The starting design is a 113-residue nanobody that sits against a response regulatory domain-containing protein from Pseudomonadota, using all three CDRs and part of its framework.

Target: MDKEQPTVVVIDDDLATRESLSRLLRSVGFKVQLWRSVDEFLASGRPNGPACLVLDVRLPGRSGLDYQRELTAAETRIPVIFITGHADIQMSVQAMKGGAIKFLTKPFRDEDLLDAVQLALAQDRAWRGGL

Starting design: QVQLQESGGGLVQPGGSLRLSCAASGTSFSIYGLGWYRQAPGKERELVASINSDDDTYYAESVEGRFTISRDNVKNTLYLQMNSLKPEDTAMYYCRDFMRNSWGQGTQVTVSS

Modelled complex:
Amino acid sequence: MDKEQPTVVVIDDDLATRESLSRLLRSVGFKVQLWRSVDEFLASGRPNGPACLVLDVRLPGRSGLDYQRELTAAETRIPVIFITGHADIQMSVQAMKGGAIKFLTKPFRDEDLLDAVQLALAQDRAWRGGL
Amino acid sequence: QVQLQESGGGLVQPGGSLRLSCAASGTSFSIYGLGWYRQAPGKERELVASINSDDDTYYAESVEGRFTISRDNVKNTLYLQMNSLKPEDTAMYYCRDFMRNSWGQGTQVTVSS
């Protein structure tokens, strides 16, 4: 039978990006939460059930990569997909060493994001359904 | 296991119309999201349209205004109405059940003068 509906959390300070991603992700059947900052997400906590996080590397004040480590330290276990409008090799290496599922540079194809989300959700289910 | 089977493809002149169908068997479609993809020779597969259980829809820019996705939950069938077809729409079209990550085998659409 069908599994619990997954949630994709999107953290990006850009309204157009949040709205565009929300339209795509909802249409393929995900619940979507939108936040401007990691602090807002942490105050709300991760959603119940299967989830993943789409996180902009560059947020006001602090890097999204710094928040990845903070999520781990706070025991907020959620698979992370990074997105950025500005990529370099160093950022992608740091993200992947920190355990990110994927690192995507804007503009990315709809299918690239959807594939990354599917991989992330599979990882989250493995973490949560391990017994 | 859901098995997906597309139909309704064919050869059509530019400006023509086709209606694709995707039937689920073995079990019903998931209650969440369904979509149509296409892949032209030598190109990557792309999402064409999707629809969720609330009838929220999404269309690729290249087909918006010309294609309409719909579903019939009683018949367990997904549809794609394709109007004003162009040679650039020539591709193998696949349906997908997103939550089950299930794909059909595809139906060919060829638009040529």
């Amino acid at each position: 039978m069908d599994k619990e509906q997954p949630t994709v959390v999107v953290i990006d300070d850009d309204l157009a990006t949040r709205e565009s991603l929300s339209r795509l992700l909802r249409s393929v059947g995900f619940k979507v939460q939108l936040w401007r900052s990691v602090d807002e997400f942490l105050a709300s906590g991760r959603p119940n059930g299967p989830a993943c996080l789409v996180l902009d590397v560059r947020l006001p004040g602090r890097s999204g990569l710094d928040y990845q480590r903070e999520l781990t330290a706070a025991e907020t276990r959620i698979p992370v997909i990074f997105i950025t409008g500005h990529a370099d090799i160093q950022m992608s290496v740091q993200a992947m060493k920190g355990g990110a599922i994927k690192f995507l540079t804007k503009p990315f194809r709809d299918e690239d994001l959807l594939d990354a989300v599917q991989l992330a959700l599979a990882q989250d289910r493995a973490w949560r359904g391990g017994l | 296991q859901v098995q997906l089977q597309e139909s309704g493809g064919g050869l059509v002149q530019p400006g023509g119309s086709l209606r694709l169908s995707c039937a689920a068997s073995g079990t019903s479609f998931s209650i969440y999201g369904l979509g149509w993809y296409r892949q032209a020779p030598g190109k990557e597969r792309e999402l064409v349209a999707s629809i969720n259980s609330d009838d929220d829809t999404y269309y690729a820019e290249s087909v918006e205004g010309r294609f309409t996705i719909s579903r019939d939950n009683v018949k367990n069938t997904l549809y794609l109405q394709m109007n004003s077809l162009k040679p650039e729409d020539t591709a193998m079209y696949y349906c997908r059940d997103f939550m089950r990550n299930s794909w059909g085998q595809g139906t060919q659409v060829t638009v040529s003068s």

Numbering is sequential along each chain and follows no antibody scheme. In CDR2, Ser50, Asn52 and Tyr58 lie along the target helix bearing Leu24 and Ser27. CDR1 and CDR3 meet the target's N-terminal segment and its Gly29 loop, while framework residues Tyr37, Glu44 and Arg45 engage target Arg109 and Glu111. All structures and outcomes are computed by a prediction model, without experimental confirmation. Each variant mutates the reference, the best binder so far, and is compared with it.

The first variant combines p.Tyr32Lys, p.Asp56Asn and p.Tyr58Asn. Tyr32 hydrogen-bonds to the target backbone at Lys3 and Gln5, Asp56 grazes target Ser27, and Tyr58 contacts target Leu24 and Asp110. The variant is predicted to bind worse and is dropped. Lys32 makes a backbone hydrogen bond with target Gly29, and Asn58 bonds to target Arg23 instead of Asp110. A small polar residue at 58 may cover the helix poorly.

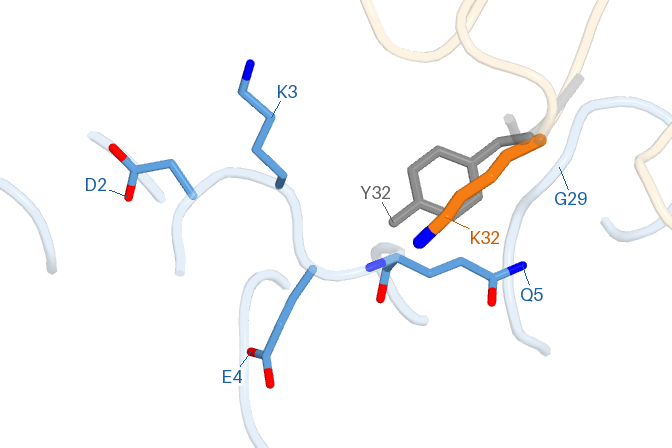
Binder p.Tyr32Lys near target Lys3, Gln5 and Gly29, with the old side chain gray, the new one orange and target residues blue. These views use one predicted model apiece and draw its polar contacts as dashes; a bond that most other predictions lack is treated as absent in the text.

The next carries p.Tyr32Phe, p.Ile51Leu and p.Arg96Asn. Tyr32 bonds to the target backbone, Ile51 brushes target Ser27, and Arg96 brushes target Glu111 and Gln118. The predicted outcome is a loss of binding. Phe32 still packs but forms no hydrogen bonds, a possible cost even though binder Phe98 gains packing against target Phe30, Leu114 and Gln118.

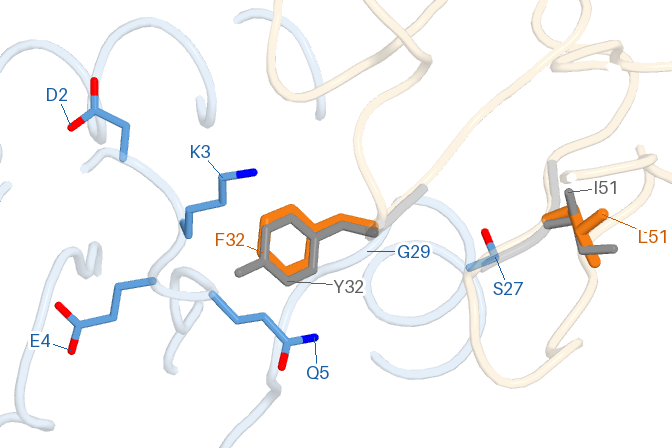
Binder p.Tyr32Phe and p.Ile51Leu near target Lys3, Gln5, Ser27 and Gly29.

Mutations p.Gly33Gln, p.Tyr58Met and p.Arg100Lys alter a glycine skimming target Ser27 to Gly29, the tyrosine bonded to target Asp110, and an arginine paired with target Asp2. Predicted affinity falls far below the reference. No reliable pose emerges; glutamine may not fit where glycine approaches the target.

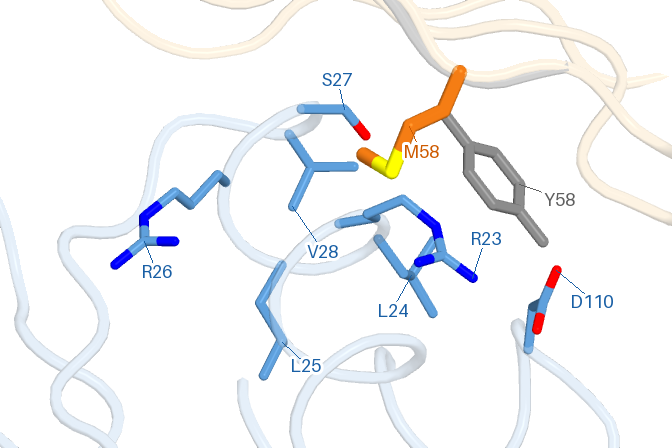
Binder p.Tyr58Met, overlaid on the reference pose, near target Arg23, Leu24 and Asp110.

In the pair p.Ser28Thr and p.Tyr32Lys, Ser28 has no stable contact, whereas Tyr32 bonds to the target backbone and rests on target Gln5 and Gly29. On this prediction, the pair strengthens binding, and it becomes the reference. Thr28 stays free and Lys32 only grazes target Gly29, so the contacts do not explain the gain. The first variant's loss therefore probably arose at 56 or 58.

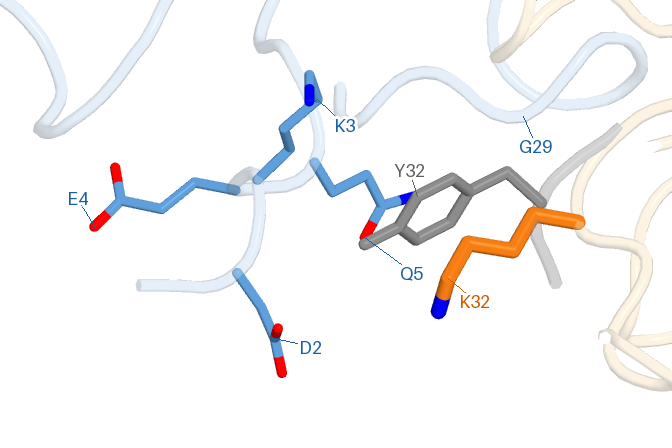
Binder p.Tyr32Lys near target Asp2, Glu4, Gln5 and Gly29.

Mutations p.Thr28Ser, p.Lys32Tyr and p.Ser53Ile replace residues whose only contact is Lys32's light touch on target Gly29. Against the reference, the variant loses on predicted affinity. Tyr32 regains its bond to the backbone of target Lys3, residues 28 and 53 remain free, and binder Met99 leaves target Gly29. Tyrosine may compete with CDR3 for this loop.

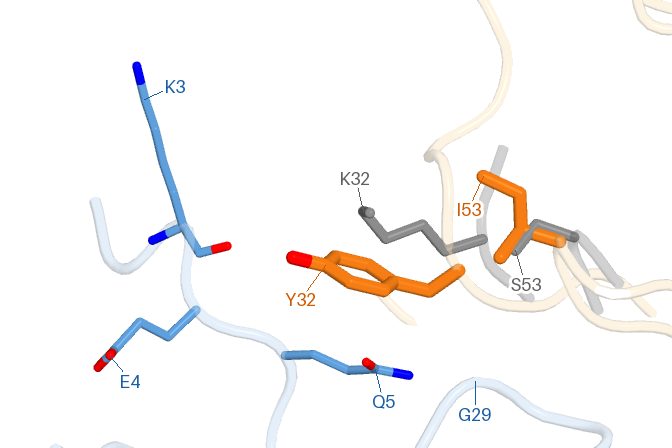
Binder p.Lys32Tyr and p.Ser53Ile near target Lys3, Gln5 and Gly29.

Next come p.Ile51Tyr and p.Asn101Thr. Ile51 shares a backbone hydrogen bond with target Ser27, and Asn101 just reaches target Gln118. Modeling suggests that the binder loses much of its affinity. Its placement becomes uncertain, perhaps because a bulky ring at 51 distorts CDR2.

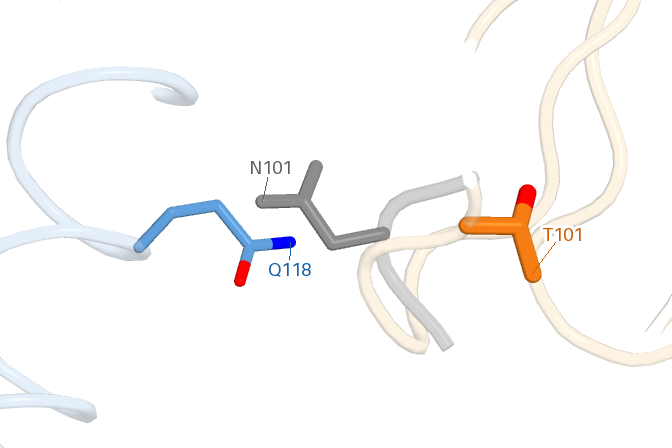
Binder p.Asn101Thr, overlaid on the reference pose, near target Gln118.

Another variant joins p.Asp56Asn, p.Tyr58Phe and p.Phe98Arg. Asp56 skims target Ser27, Tyr58 contacts target Arg23, Leu24 and Asp110, and Phe98 rests on target Val28 while its backbone bonds to target Gln118. The variant is dropped, with far worse predicted binding. No dependable pose remains. Placing a charge against hydrophobic Val28 is a plausible cause, though not an isolated one.

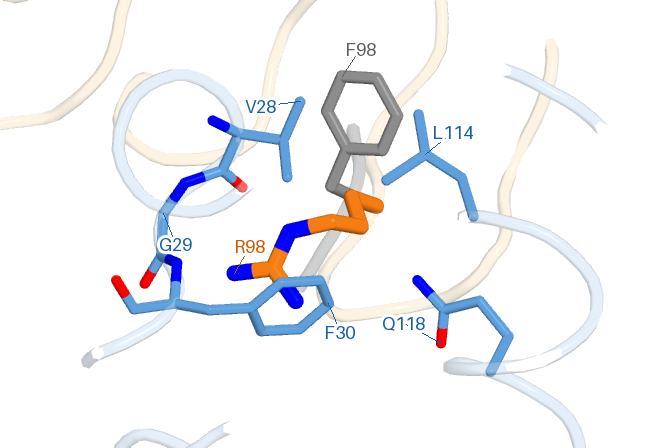
Binder p.Phe98Arg, overlaid on the reference pose, near target Val28, Phe30, Leu114 and Gln118.

With p.Ser53Glu, p.Tyr58Leu and p.Arg100Phe, only Tyr58 has steady partners in the reference: target Arg23, Leu24 and Asp110. The computed outcome is a gain in binding, and all three mutations are carried forward. Leu58 lies against target Arg23 and Ser27, while Glu53 and Phe100 make no lasting contact. Binder Asn101 settles onto target Gln118, and binder Ile51 loses its backbone bond. The bond to Asp110 appears dispensable, and an aliphatic side chain may suit the helix better.

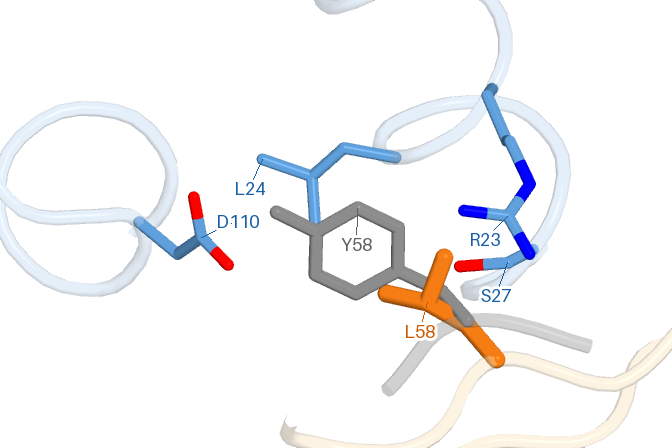
Binder p.Tyr58Leu near target Arg23, Leu24, Ser27 and Asp110.

Mutations p.Asp55Gly and p.Met99Phe change an aspartate with no steady partner and a methionine lying on target Gly29 and Phe30. Predicted affinity roughly matches the reference, which is retained. Phe99 packs against target Lys3 and Pro6 instead, apparently exchanging one nonpolar contact for a comparable one.

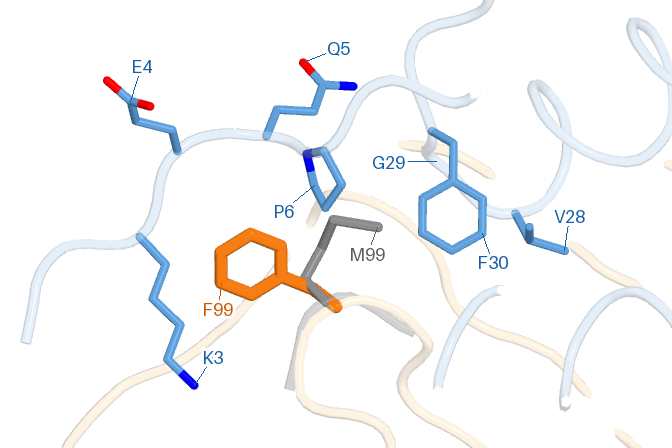
Binder p.Met99Phe near target Lys3, Pro6, Gly29 and Phe30.

The pair p.Gly33Arg and p.Asp56Glu alters light contacts, those of Gly33 with target Val28 and Gly29 and of Asp56 with target Ser27. On this prediction, binding becomes much weaker. The binder cannot be placed with confidence, again suggesting little room at 33.

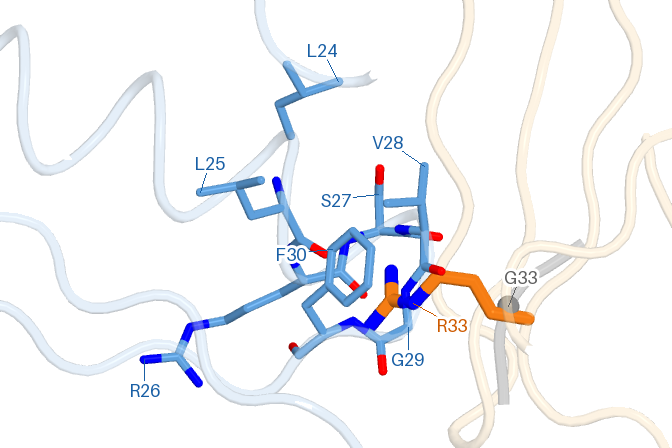
Binder p.Gly33Arg, overlaid on the reference pose, near target Ser27, Val28 and Gly29.

Mutations p.Gly33Asp and p.Asn101Gln replace the same glycine beside target Val28 and the asparagine resting on target Gln118. Against the reference, the variant loses heavily on predicted affinity. Its pose is unresolved. Neutral, positive and negative replacements at 33 all accompany large losses, which points to size over charge, although none is tested alone.

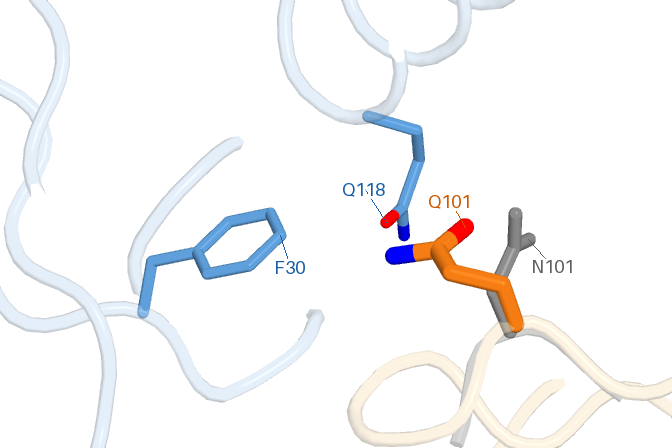
Binder p.Asn101Gln, overlaid on the reference pose, near target Phe30 and Gln118.

Within CDR2, p.Ser50Lys, p.Asn52Tyr and p.Thr57Ser come together. Ser50 hydrogen-bonds to target Ser27, Asn52 bonds to the backbone of target Arg26, and Thr57 has no steady partner. Modeling suggests a large loss of affinity. No trustworthy pose is found, and the longer residues at 50 and 52 probably cannot reproduce these close polar contacts.

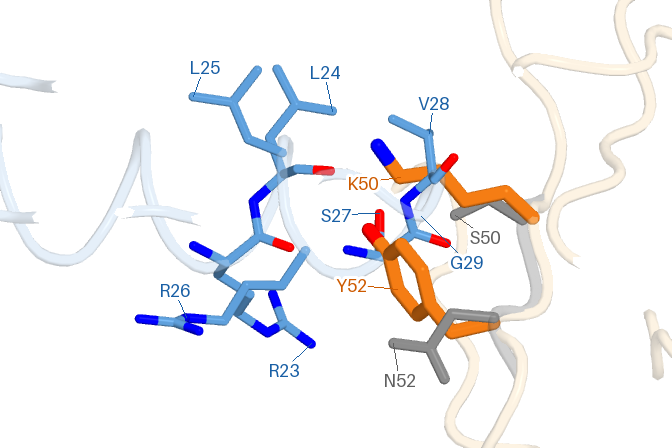
Binder p.Asn52Tyr and p.Ser50Lys, overlaid on the reference pose, near target Arg26 and Ser27.

Mutations p.Lys32Tyr and p.Leu58Tyr restore the original tyrosines where Lys32 now rests on target Gln5 and Leu58 on target Arg23 and Ser27. The variant is predicted to bind far worse and is discarded. The tyrosines recover hydrogen bonds to target Lys3 and Asp110, and binder Glu53 bonds to target Gln5, but binder Met99 again leaves target Gly29. These contacts do not account for so large a loss.

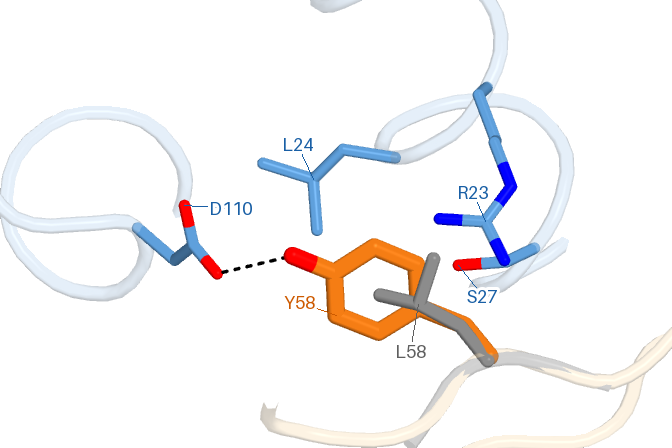
Binder p.Leu58Tyr near target Arg23, Leu24, Ser27 and Asp110.

A related variant pairs p.Lys32Tyr, at the contact with target Gln5, with p.Thr57Pro, at an unengaged position. The expected outcome is a loss of binding. Tyr32 covers target Gln5 and Gly29, while binder Glu44 loses its packing and binder Arg45 its backbone bond, both with target Arg109. Either mutation might shift the framework.

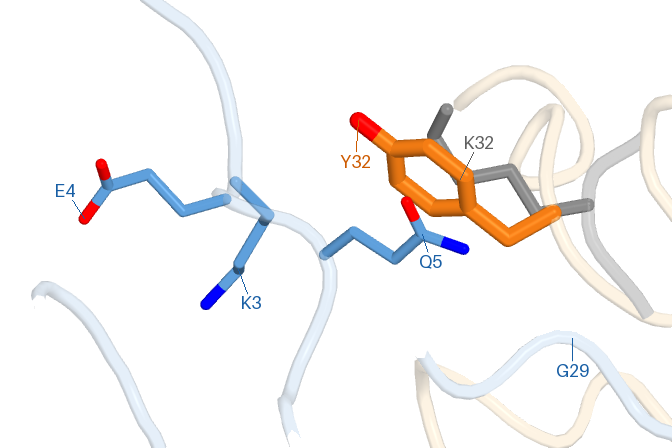
Binder p.Lys32Tyr near target Lys3, Gln5 and Gly29.

Mutations p.Leu58Ile and p.Met99Ile change the residues lying on target Arg23 and Ser27 and on target Gly29 and Phe30, respectively. Predicted affinity increases, and the variant becomes the reference. Ile58 adds target Leu24 to its contacts, and Ile99 meets target Lys3 and Phe30, although binder Tyr37 and Ser50 lose some packing. Fuller nonpolar coverage of the helix may contribute, but the two mutations cannot be separated.

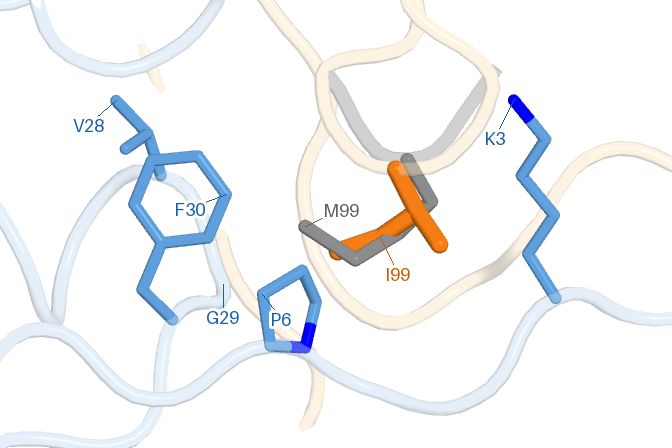
Binder p.Met99Ile near target Lys3, Gly29 and Phe30.

In CDR3, p.Ile99Asn and p.Phe100Trp replace the isoleucine on target Lys3 and Phe30 and a phenylalanine that now lies on target Asp2 and Lys3. On this prediction, they make binding far weaker. Trp100 keeps the same partners, but Asn99 makes only glancing contacts, and the framework's hold on target Arg109 loosens. Lost hydrophobic packing at 99 is the likelier cause.

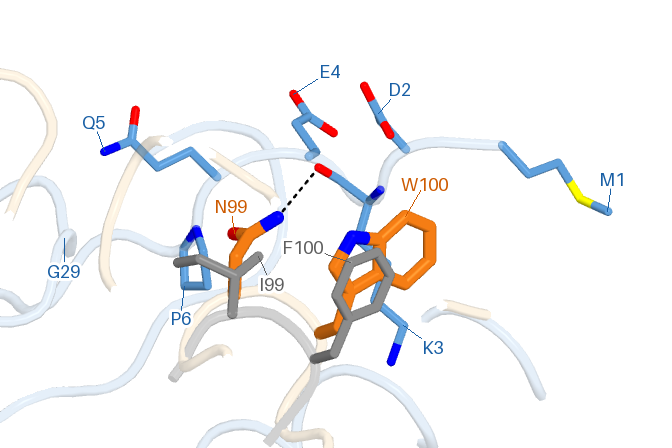
Binder p.Ile99Asn and p.Phe100Trp near target Asp2, Lys3 and Pro6.

Mutations p.Ser50Arg and p.Arg96Ser replace the serine bonded to target Ser27 and an arginine now forming a salt bridge with target Asp115. Against the reference, the variant loses by a wide margin on predicted affinity. It has no well-defined pose. Crowding at 50, removal of the salt bridge, or both may be responsible.

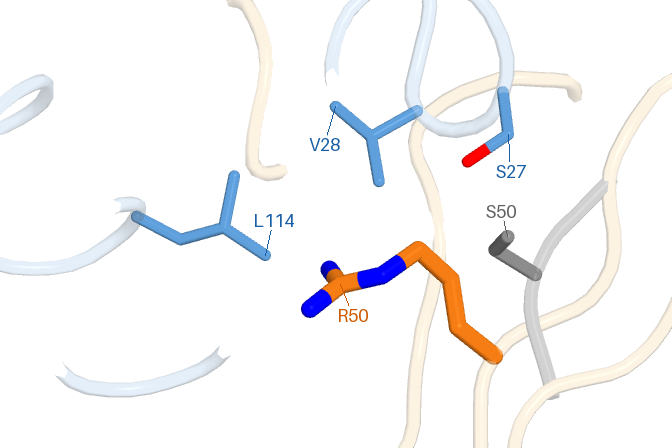
Binder p.Ser50Arg near target Ser27, Val28 and Leu114.

The best design overall carries p.Ser28Thr, p.Tyr32Lys, p.Ser53Glu, p.Tyr58Ile, p.Met99Ile and p.Arg100Phe. It is predicted to bind far better than the starting design, with a confidently modeled interface.

Final design: QVQLQESGGGLVQPGGSLRLSCAASGTTFSIKGLGWYRQAPGKERELVASINEDDDTIYAESVEGRFTISRDNVKNTLYLQMNSLKPEDTAMYYCRDFIFNSWGQGTQVTVSS

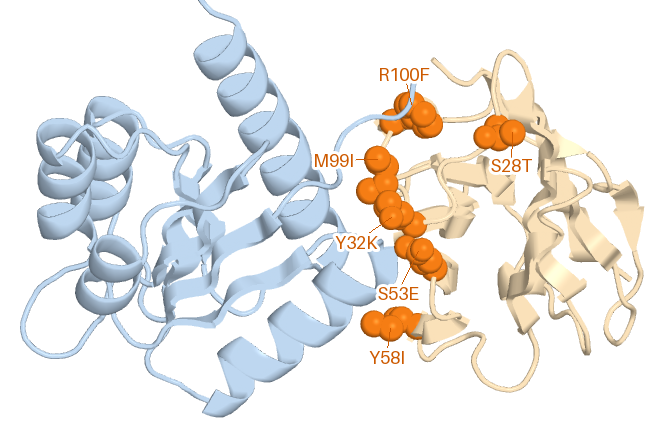
The final complex, with the target pale blue, the binder pale orange and side chains that differ from the start as orange spheres.

Against this target, the predictions favor small residues where the binder approaches the Ser27 helix: glycine at 33, and hydrogen-bonding serine and asparagine at 50 and 52. Around these they favor hydrophobic packing, with a branched aliphatic residue at 58 over target Arg23 and Leu24, Phe98 on target Val28, and a nonpolar residue at 99 near target Lys3 and Phe30. Lysine is preferred to tyrosine at 32. At the edges, binder Glu44 and Arg96 pair with target Arg109 and Asp115, while binder Leu47, Phe100 and Asn101 rest on target Glu111, Asp2 and Gln118, respectively. Because mutations come in groups, each preference is an inference. The predictions argue against larger residues at 33 and 50 to 52, charged or polar residues at 98 and 99, and tyrosines at 32 and 58 kept merely for their hydrogen bonds.